# Substitutions in a minibinder against a glutaredoxin domain protein

The starting design is a helical minibinder of 91 residues. It rests helices 1, 3 and 4 against a largely helical face of its target, a glutaredoxin domain-containing protein from rosids.

Target: MEKISNLLEDKPVVIFSRSSCCMSHTIKSLISGYGANPTVYELDEMSNGPEIERALVELGCKPTVPAVFIGQQLIGGANQLMSLQVRNQLASLLRRAGAIWI

Starting design: SLSAKEQFALVVRIMKDSRRRLKGLPKDASPKEILRALREAAVKNGAHRLSRRTRKLIKMIGKAMKSKKMALDQAKSFIKDAEEEFSKMSN

Predicted complex (target, then binder):
Amino acid sequence: MEKISNLLEDKPVVIFSRSSCCMSHTIKSLISGYGANPTVYELDEMSNGPEIERALVELGCKPTVPAVFIGQQLIGGANQLMSLQVRNQLASLLRRAGAIWI
Amino acid sequence: SLSAKEQFALVVRIMKDSRRRLKGLPKDASPKEILRALREAAVKNGAHRLSRRTRKLIKMIGKAMKSKKMALDQAKSFIKDAEEEFSKMSN
Repeated sequence: MEKISNLLEDKPVVIFSRSSCCMSHTIKSLISGYGANPTVYELDEMSNGPEIERALVELGCKPTVPAVFIGQQLIGGANQLMSLQVRNQLASLLRRAGAIWI
Repeated sequence: SLSAKEQFALVVRIMKDSRRRLKGLPKDASPKEILRALREAAVKNGAHRLSRRTRKLIKMIGKAMKSKKMALDQAKSFIKDAEEEFSKMSN
């Protein structure tokens, strides 16, 4: 958990992903479209990737990636973000986290 | 323009129609056939009425499934999971 917290520090939006993940680009594009600048960690490119993956499993991520944090809060994956987008709640969440200004 | 509740209902209708169309495909349906079924469900249910970002999101999801050559059973499972997620947040 502390290692996840360090990776989230001072980052309004964090996406944990793998380079093979089919929905990661979709999620990044959705969030970037609001003017946010998501920080993406590609776990298959990090030496401590397996350790981070285990921490994500302990947090209840299913699947473990993509896993999106906004304002240091676990939001979930593609389906959870899609639900927020359709309910018109994603912009306000990003704004409260300091990820966007408007 | 549609309210958030109306857009939510429209997306739920698209997902249900998408599952119906996928159930009608043979088990070895190609990624192109799967994408076509999803696109037809969106068009039939009036996806053009959704916000621009929501329309783009729906298109990107379908293209991601095709580019990763998602099998029919995986596509059905993804849409089923999406319907369940939307049911939890309908309030």

The binder's Phe8 and Val11 cover target Val86, while its Leu57 and Ile61 meet target Met82. Binder Arg53, Thr54 and Glu85 add hydrogen bonds. All structures and binding changes here are computed, not measured.

## M15F

What's M15F likely to do to binding?

Result: Likely enhance it. Neither side chain makes steady target contact from this helix 1 position, so the larger ring may act through the binder's own packing. Binder Gln74 gains a hydrogen bond to target Asn79, and helix 1 gains contacts with target Ser83 and Arg87, although other helix 4 contacts lapse. The mutant becomes the parent sequence, on which further substitutions are made.

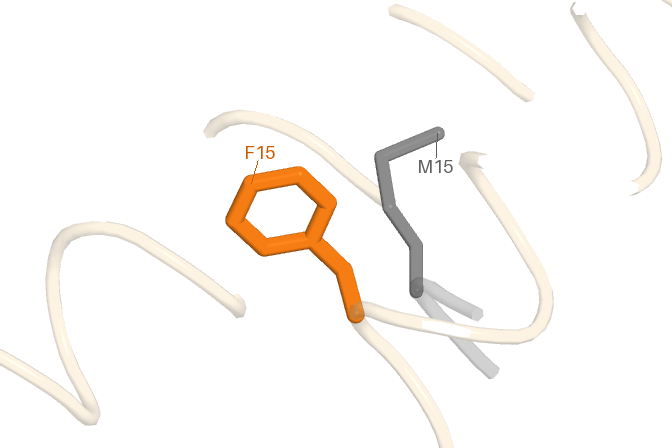
M15F, with the old side chain gray and the new one orange; target residues, otherwise blue, are too distant to appear. In every panel, a dashed line is a polar contact in that particular model; the text counts only contacts that most of the models share.

## Q74L

Does Q74L reduce predicted binding to the target?

Result: Yes, it reduces it. Binder Gln74 lies against target Met23 and hydrogen-bonds to Asn79. Leucine cannot form that bond and only grazes Asn79. Binder Ser77 and Asp81 also lose contacts there, suggesting that glutamine supports a polar network along helix 4.

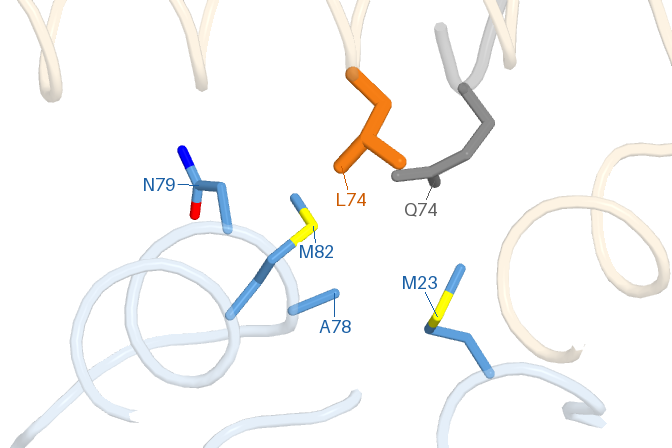
Q74L beside target Met23, Ala78, Asn79 and Met82.

## F78L

If F78L were made, would modelled binding suffer?

Result: Yes, it would suffer. On helix 4, binder Phe78 presses against target Asn79 and Met82, whereas leucine scarcely reaches Asn79. Binder Ile61 also loses Met82, so the ring probably fills space that leucine cannot.

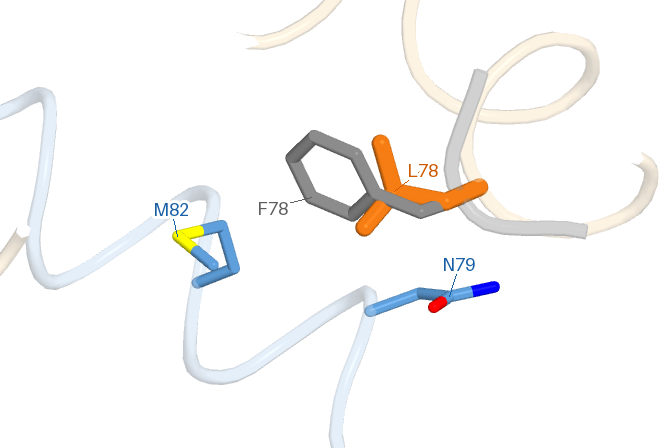
F78L with target Asn79 and Met82.

## V11M+S51Q

What's V11M+S51Q likely to do to binding?

Result: Likely diminish it. Binder Met11 keeps valine's contact with target Val86 and adds Met82, while loop position 51 remains marginal. However, binder Leu57 loses target Gln85, and binder Ser77 loses its backbone hydrogen bond to target Asn79. Either longer side chain may disturb the fit.

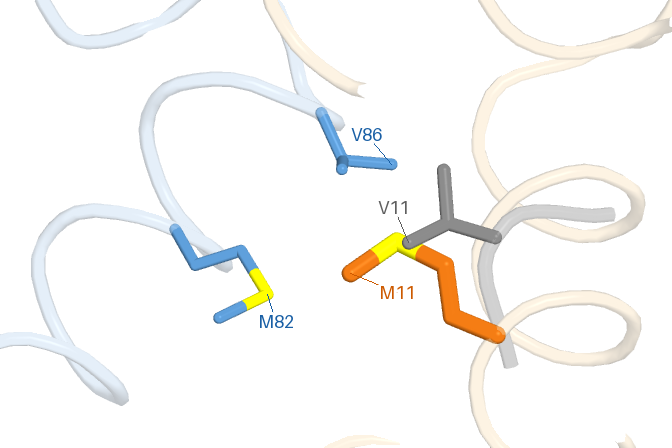
V11M with target Met82 and Val86.

## Q7K+R53K

Does Q7K+R53K reduce predicted binding?

Result: Yes, it reduces it. On helix 3, binder Lys53 retains arginine's hydrogen bond to the target's Gly33 backbone and its contact with Tyr34. Binder position 7 only skims the target before and after. Packing around target Met82 rearranges, but the contacts offer no clear explanation.

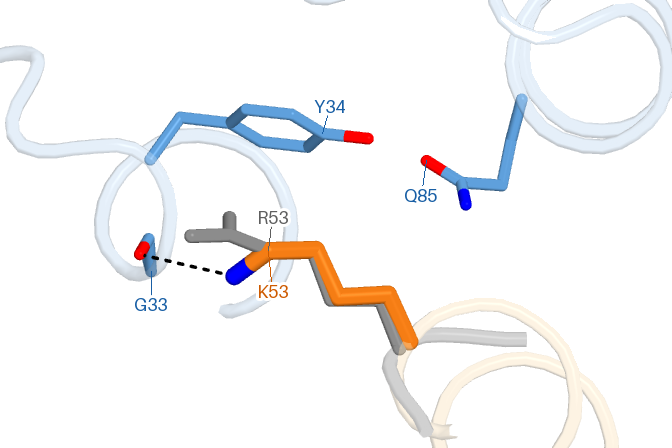
R53K near target Gly33, Tyr34 and Gln85.

## R53T+D81L

If R53T+D81L were made, would computed binding suffer?

Result: Yes, severely. Binder Thr53 touches target Gln85 instead of reaching Gly33 and Tyr34. On helix 4, binder Leu81 lies against target Asn79 and Gln80 but forfeits aspartate's hydrogen bond to Asn79. Lost polar bonds at either site could be responsible.

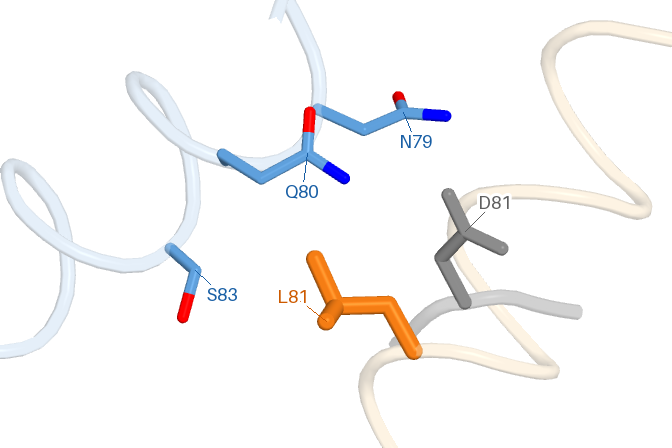
D81L beside target Asn79, Gln80 and Ser83.

## R53M+A64W

What's R53M+A64W likely to do to binding?

Result: Likely diminish it greatly. The mutant cannot be placed reliably on the target. Methionine lacks the donor that binder Arg53 offers target Gly33, and tryptophan may be too large where binder Ala64 meets target Cys22, but both explanations are conjecture.

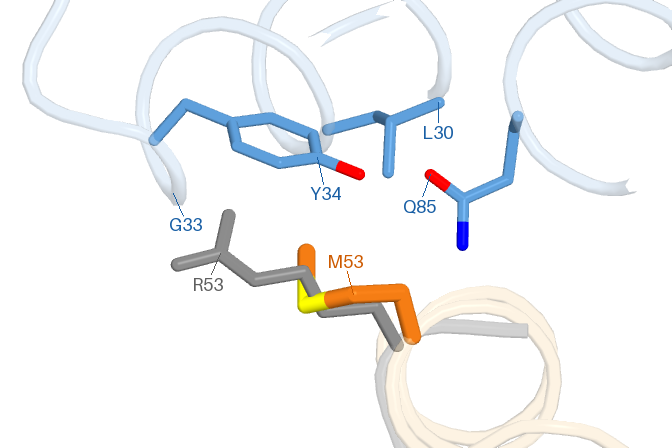
R53M with target Leu30, Gly33, Tyr34 and Gln85.

## K5E+L38F

Does K5E+L38F reduce predicted binding?

Result: No, it increases it. These positions, on helices 1 and 2, have no lasting target contact before or after. Binder Met70 gains contact with target Cys22, so the benefit may be indirect, and neither substitution can be credited alone. Both join the parent sequence.

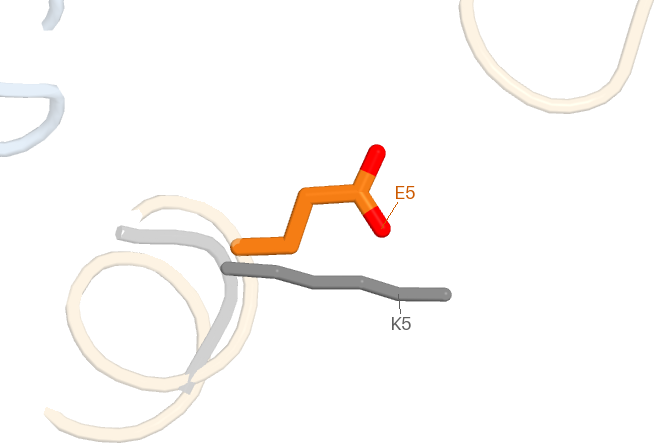
K5E, with no target residue near enough to draw.

## L57I

If L57I were made, would modelled binding suffer?

Result: Yes, badly. On helix 3, binder Leu57 nestles among target Leu30, Met82 and Gln85. Isoleucine loses Gln85, and binder Met70 leaves target Cys22. Since the two side chains are equally large and similarly hydrophobic, branching nearer the backbone probably spoils the fit.

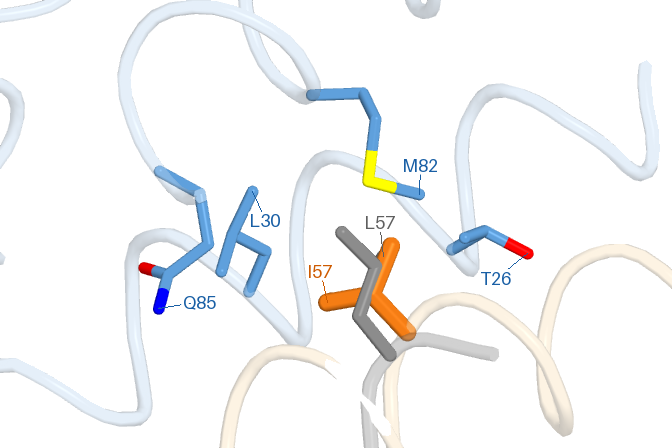
L57I among target Thr26, Leu30, Met82 and Gln85.

## F8L+R19K

What's F8L+R19K likely to do to binding?

Result: Likely diminish it sharply. On helix 1, binder Leu8 keeps target Val86 and Arg87 but loses Ser83, while position 19 stays out of steady contact. The binder shifts, and its Leu57 parts from target Leu30. Which substitution drives the movement is unclear.

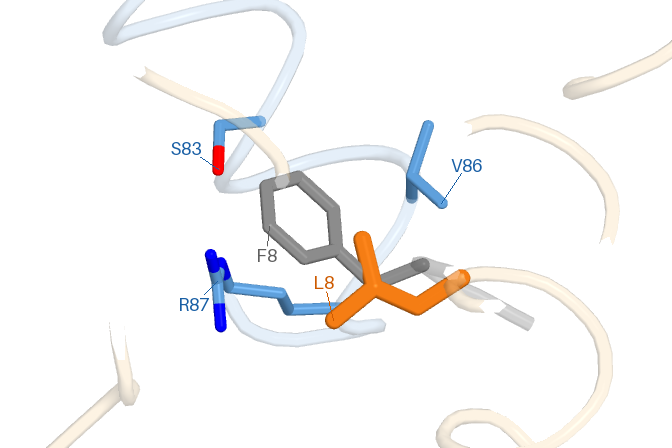
F8L beside target Ser83, Val86 and Arg87.

## R53K+F86L

Does R53K+F86L reduce predicted binding?

Result: Yes, it reduces it. Binder Lys53 again holds target Gly33 and Tyr34, though binder Met70 loses target Cys22. Binder Phe86 has no steady target contact in this parent sequence, nor does its replacement. Both mutants carrying R53K fall behind, hinting that lysine imperfectly replaces arginine, but neither isolates it.

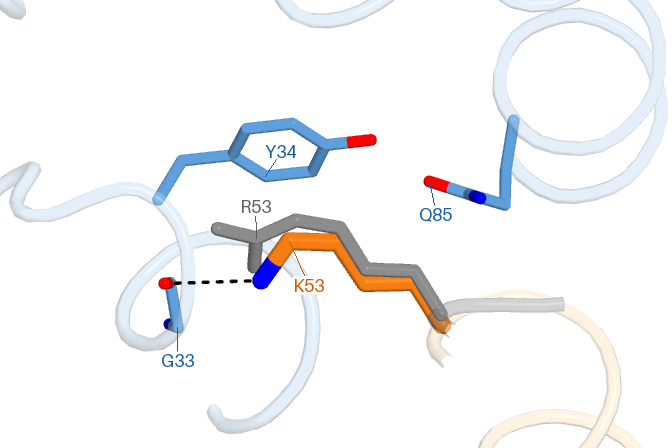
R53K with target Gly33, Tyr34 and Gln85.

## Q74E+S90A

If Q74E+S90A were made, would computed binding suffer?

Result: Yes, heavily, and no dependable bound arrangement emerges. Binder Ser90 has no steady target contact, whereas binder Gln74 engages target Met23 and Asn79. Glutamate removes a hydrogen-bond donor and adds charge there, making it the likelier, though unproven, cause.

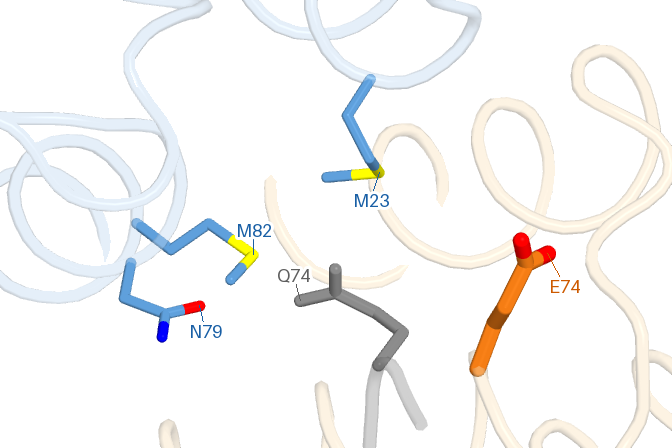
Q74E laid onto the parent's pose, with target Met23, Asn79 and Met82.

## F8E+T54S

What's F8E+T54S likely to do to binding?

Result: Likely diminish it greatly. Binder Glu8 trades packing against target Ser83, Val86 and Arg87 for a salt bridge to Arg87. Binder Ser54 loses threonine's hydrogen bond to target Gln85. The binder moves, and its Val11 leaves target Val86, so the charge pair apparently cannot offset the losses.

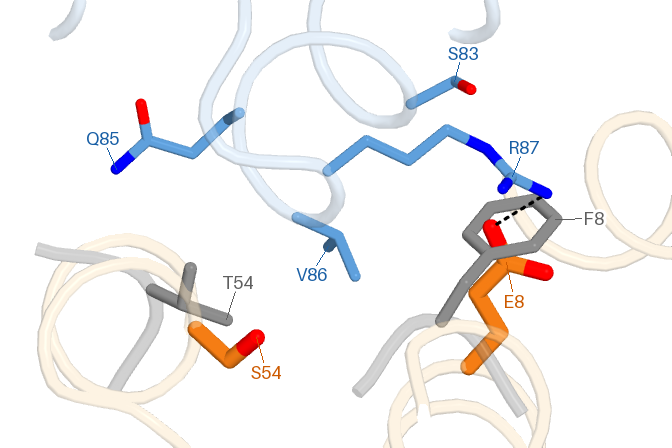
F8E+T54S with target Ser83, Gln85, Val86 and Arg87.

## F8L+F86L

Does F8L+F86L reduce predicted binding?

Result: No, it increases it. This time binder Leu8 keeps target Ser83, Val86 and Arg87, while binder Leu86 has no steady contact. Binder Gln7 gains a hydrogen bond to target Asn88, and binder Thr54 gains one to the target's Gln85 backbone. The smaller side chains may let the helices settle together. Each substitution fared poorly with another partner, so the pairing seems to matter. Both enter the parent sequence.

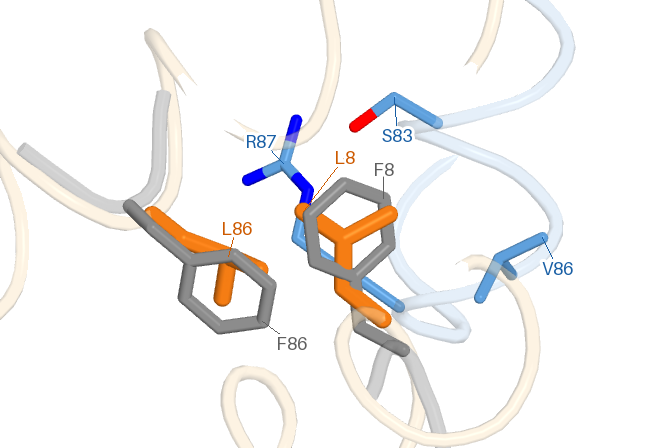
F8L+F86L with target Ser83, Val86 and Arg87.

## L8W+M70F

If L8W+M70F were made, would modelled binding suffer?

Result: Yes, severely. Binder Trp8 additionally reaches target Met82, but binder Phe70 gives up target Cys22 and only brushes Met23. The newly gained hydrogen bonds of binder Gln7 and Thr54 disappear, suggesting that added bulk displaces neighboring contacts.

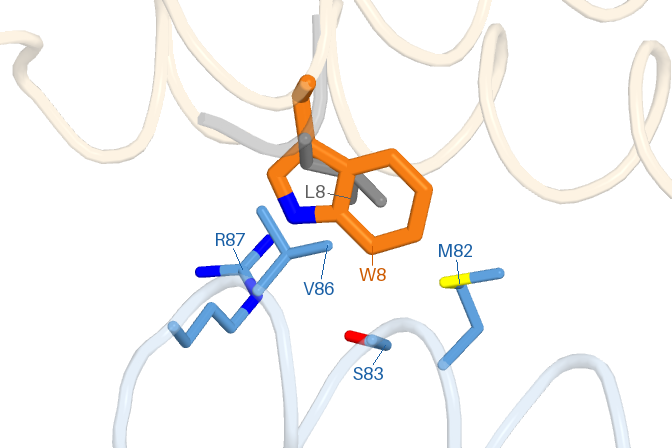
L8W with target Met82, Ser83, Val86 and Arg87.

## R53V+M89E

What's R53V+M89E likely to do to binding?

Result: Likely little or nothing. Binder Val53 loses the bond to target Gly33 but touches Tyr34 and Gln85. On helix 4, binder Glu89 replaces packing against target Arg87 with a salt bridge. A loss and a gain may cancel, or both changes may be neutral. The parent sequence stays unchanged.

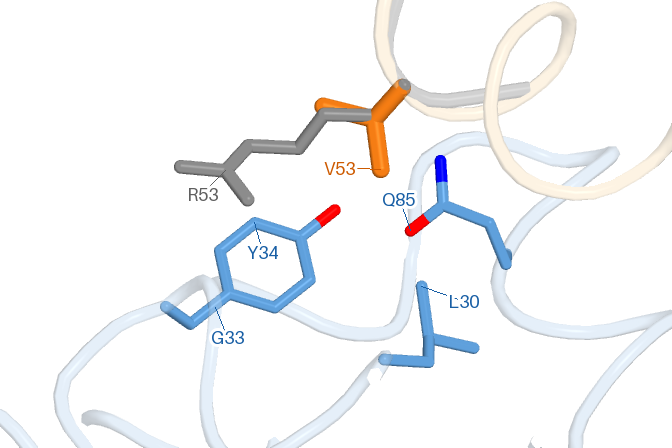
R53V with target Leu30, Gly33, Tyr34 and Gln85.

## R53F+D81A

Does R53F+D81A reduce predicted binding?

Result: Yes, drastically, and the binder's placement becomes uncertain. Neither new side chain can supply the hydrogen bonds from binder Arg53 to target Gly33, or from binder Asp81 to target Asn79 and Gln80, which plausibly explains the drop.

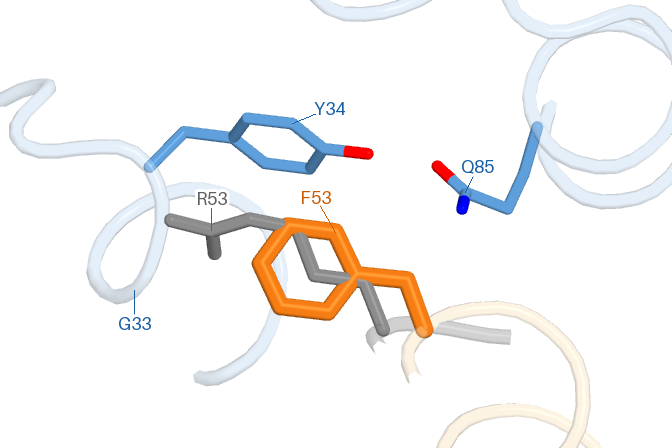
R53F near target Gly33, Tyr34 and Gln85.

## M15F+K5E+L38F+F8L+F86L

The best design carries these five substitutions and is predicted to bind far better than the start. In its confidently modelled interface, binder Phe15 now touches target Met82.

Final design: SLSAEEQLALVVRIFKDSRRRLKGLPKDASPKEILRAFREAAVKNGAHRLSRRTRKLIKMIGKAMKSKKMALDQAKSFIKDAEEELSKMSN

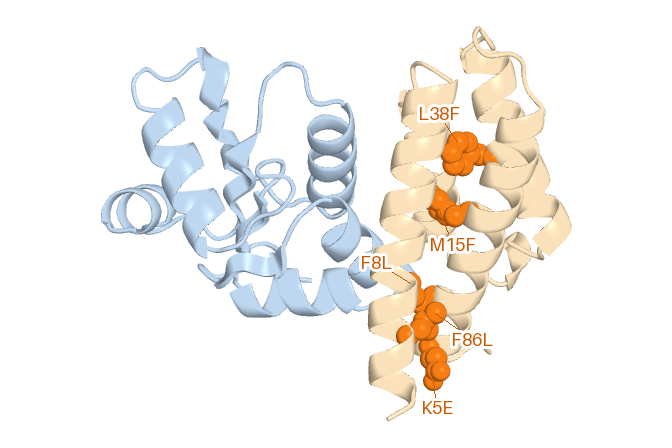
The final complex, with the target pale blue, the binder pale orange and the substituted side chains as orange spheres.

## What this target wants

The predictions favor closely fitted hydrophobic cover over target Leu30, Met82 and Val86. The binder supplies it with leucine at 57, an aromatic ring at 78, valine at 11 and a nonpolar residue at 8, where leucine does best when paired with leucine at 86. Phenylalanine at 15 and the K5E+L38F pair appear to help indirectly.

Around this patch they favor hydrogen bonds: binder Gln74 and Asp81 to target Asn79, binder Thr54 to target Gln85, and binder Arg53 to the target's Gly33 backbone, although valine at 53 is tolerated alongside M89E.

They disfavor isoleucine at binder position 57 and leucine at 74 or 78. Less certainly, since the evidence comes from paired substitutions, they also disfavor negative charge at 8 or 74, tryptophan at 8 or 64, and removing the polar groups at 53 and 81 together.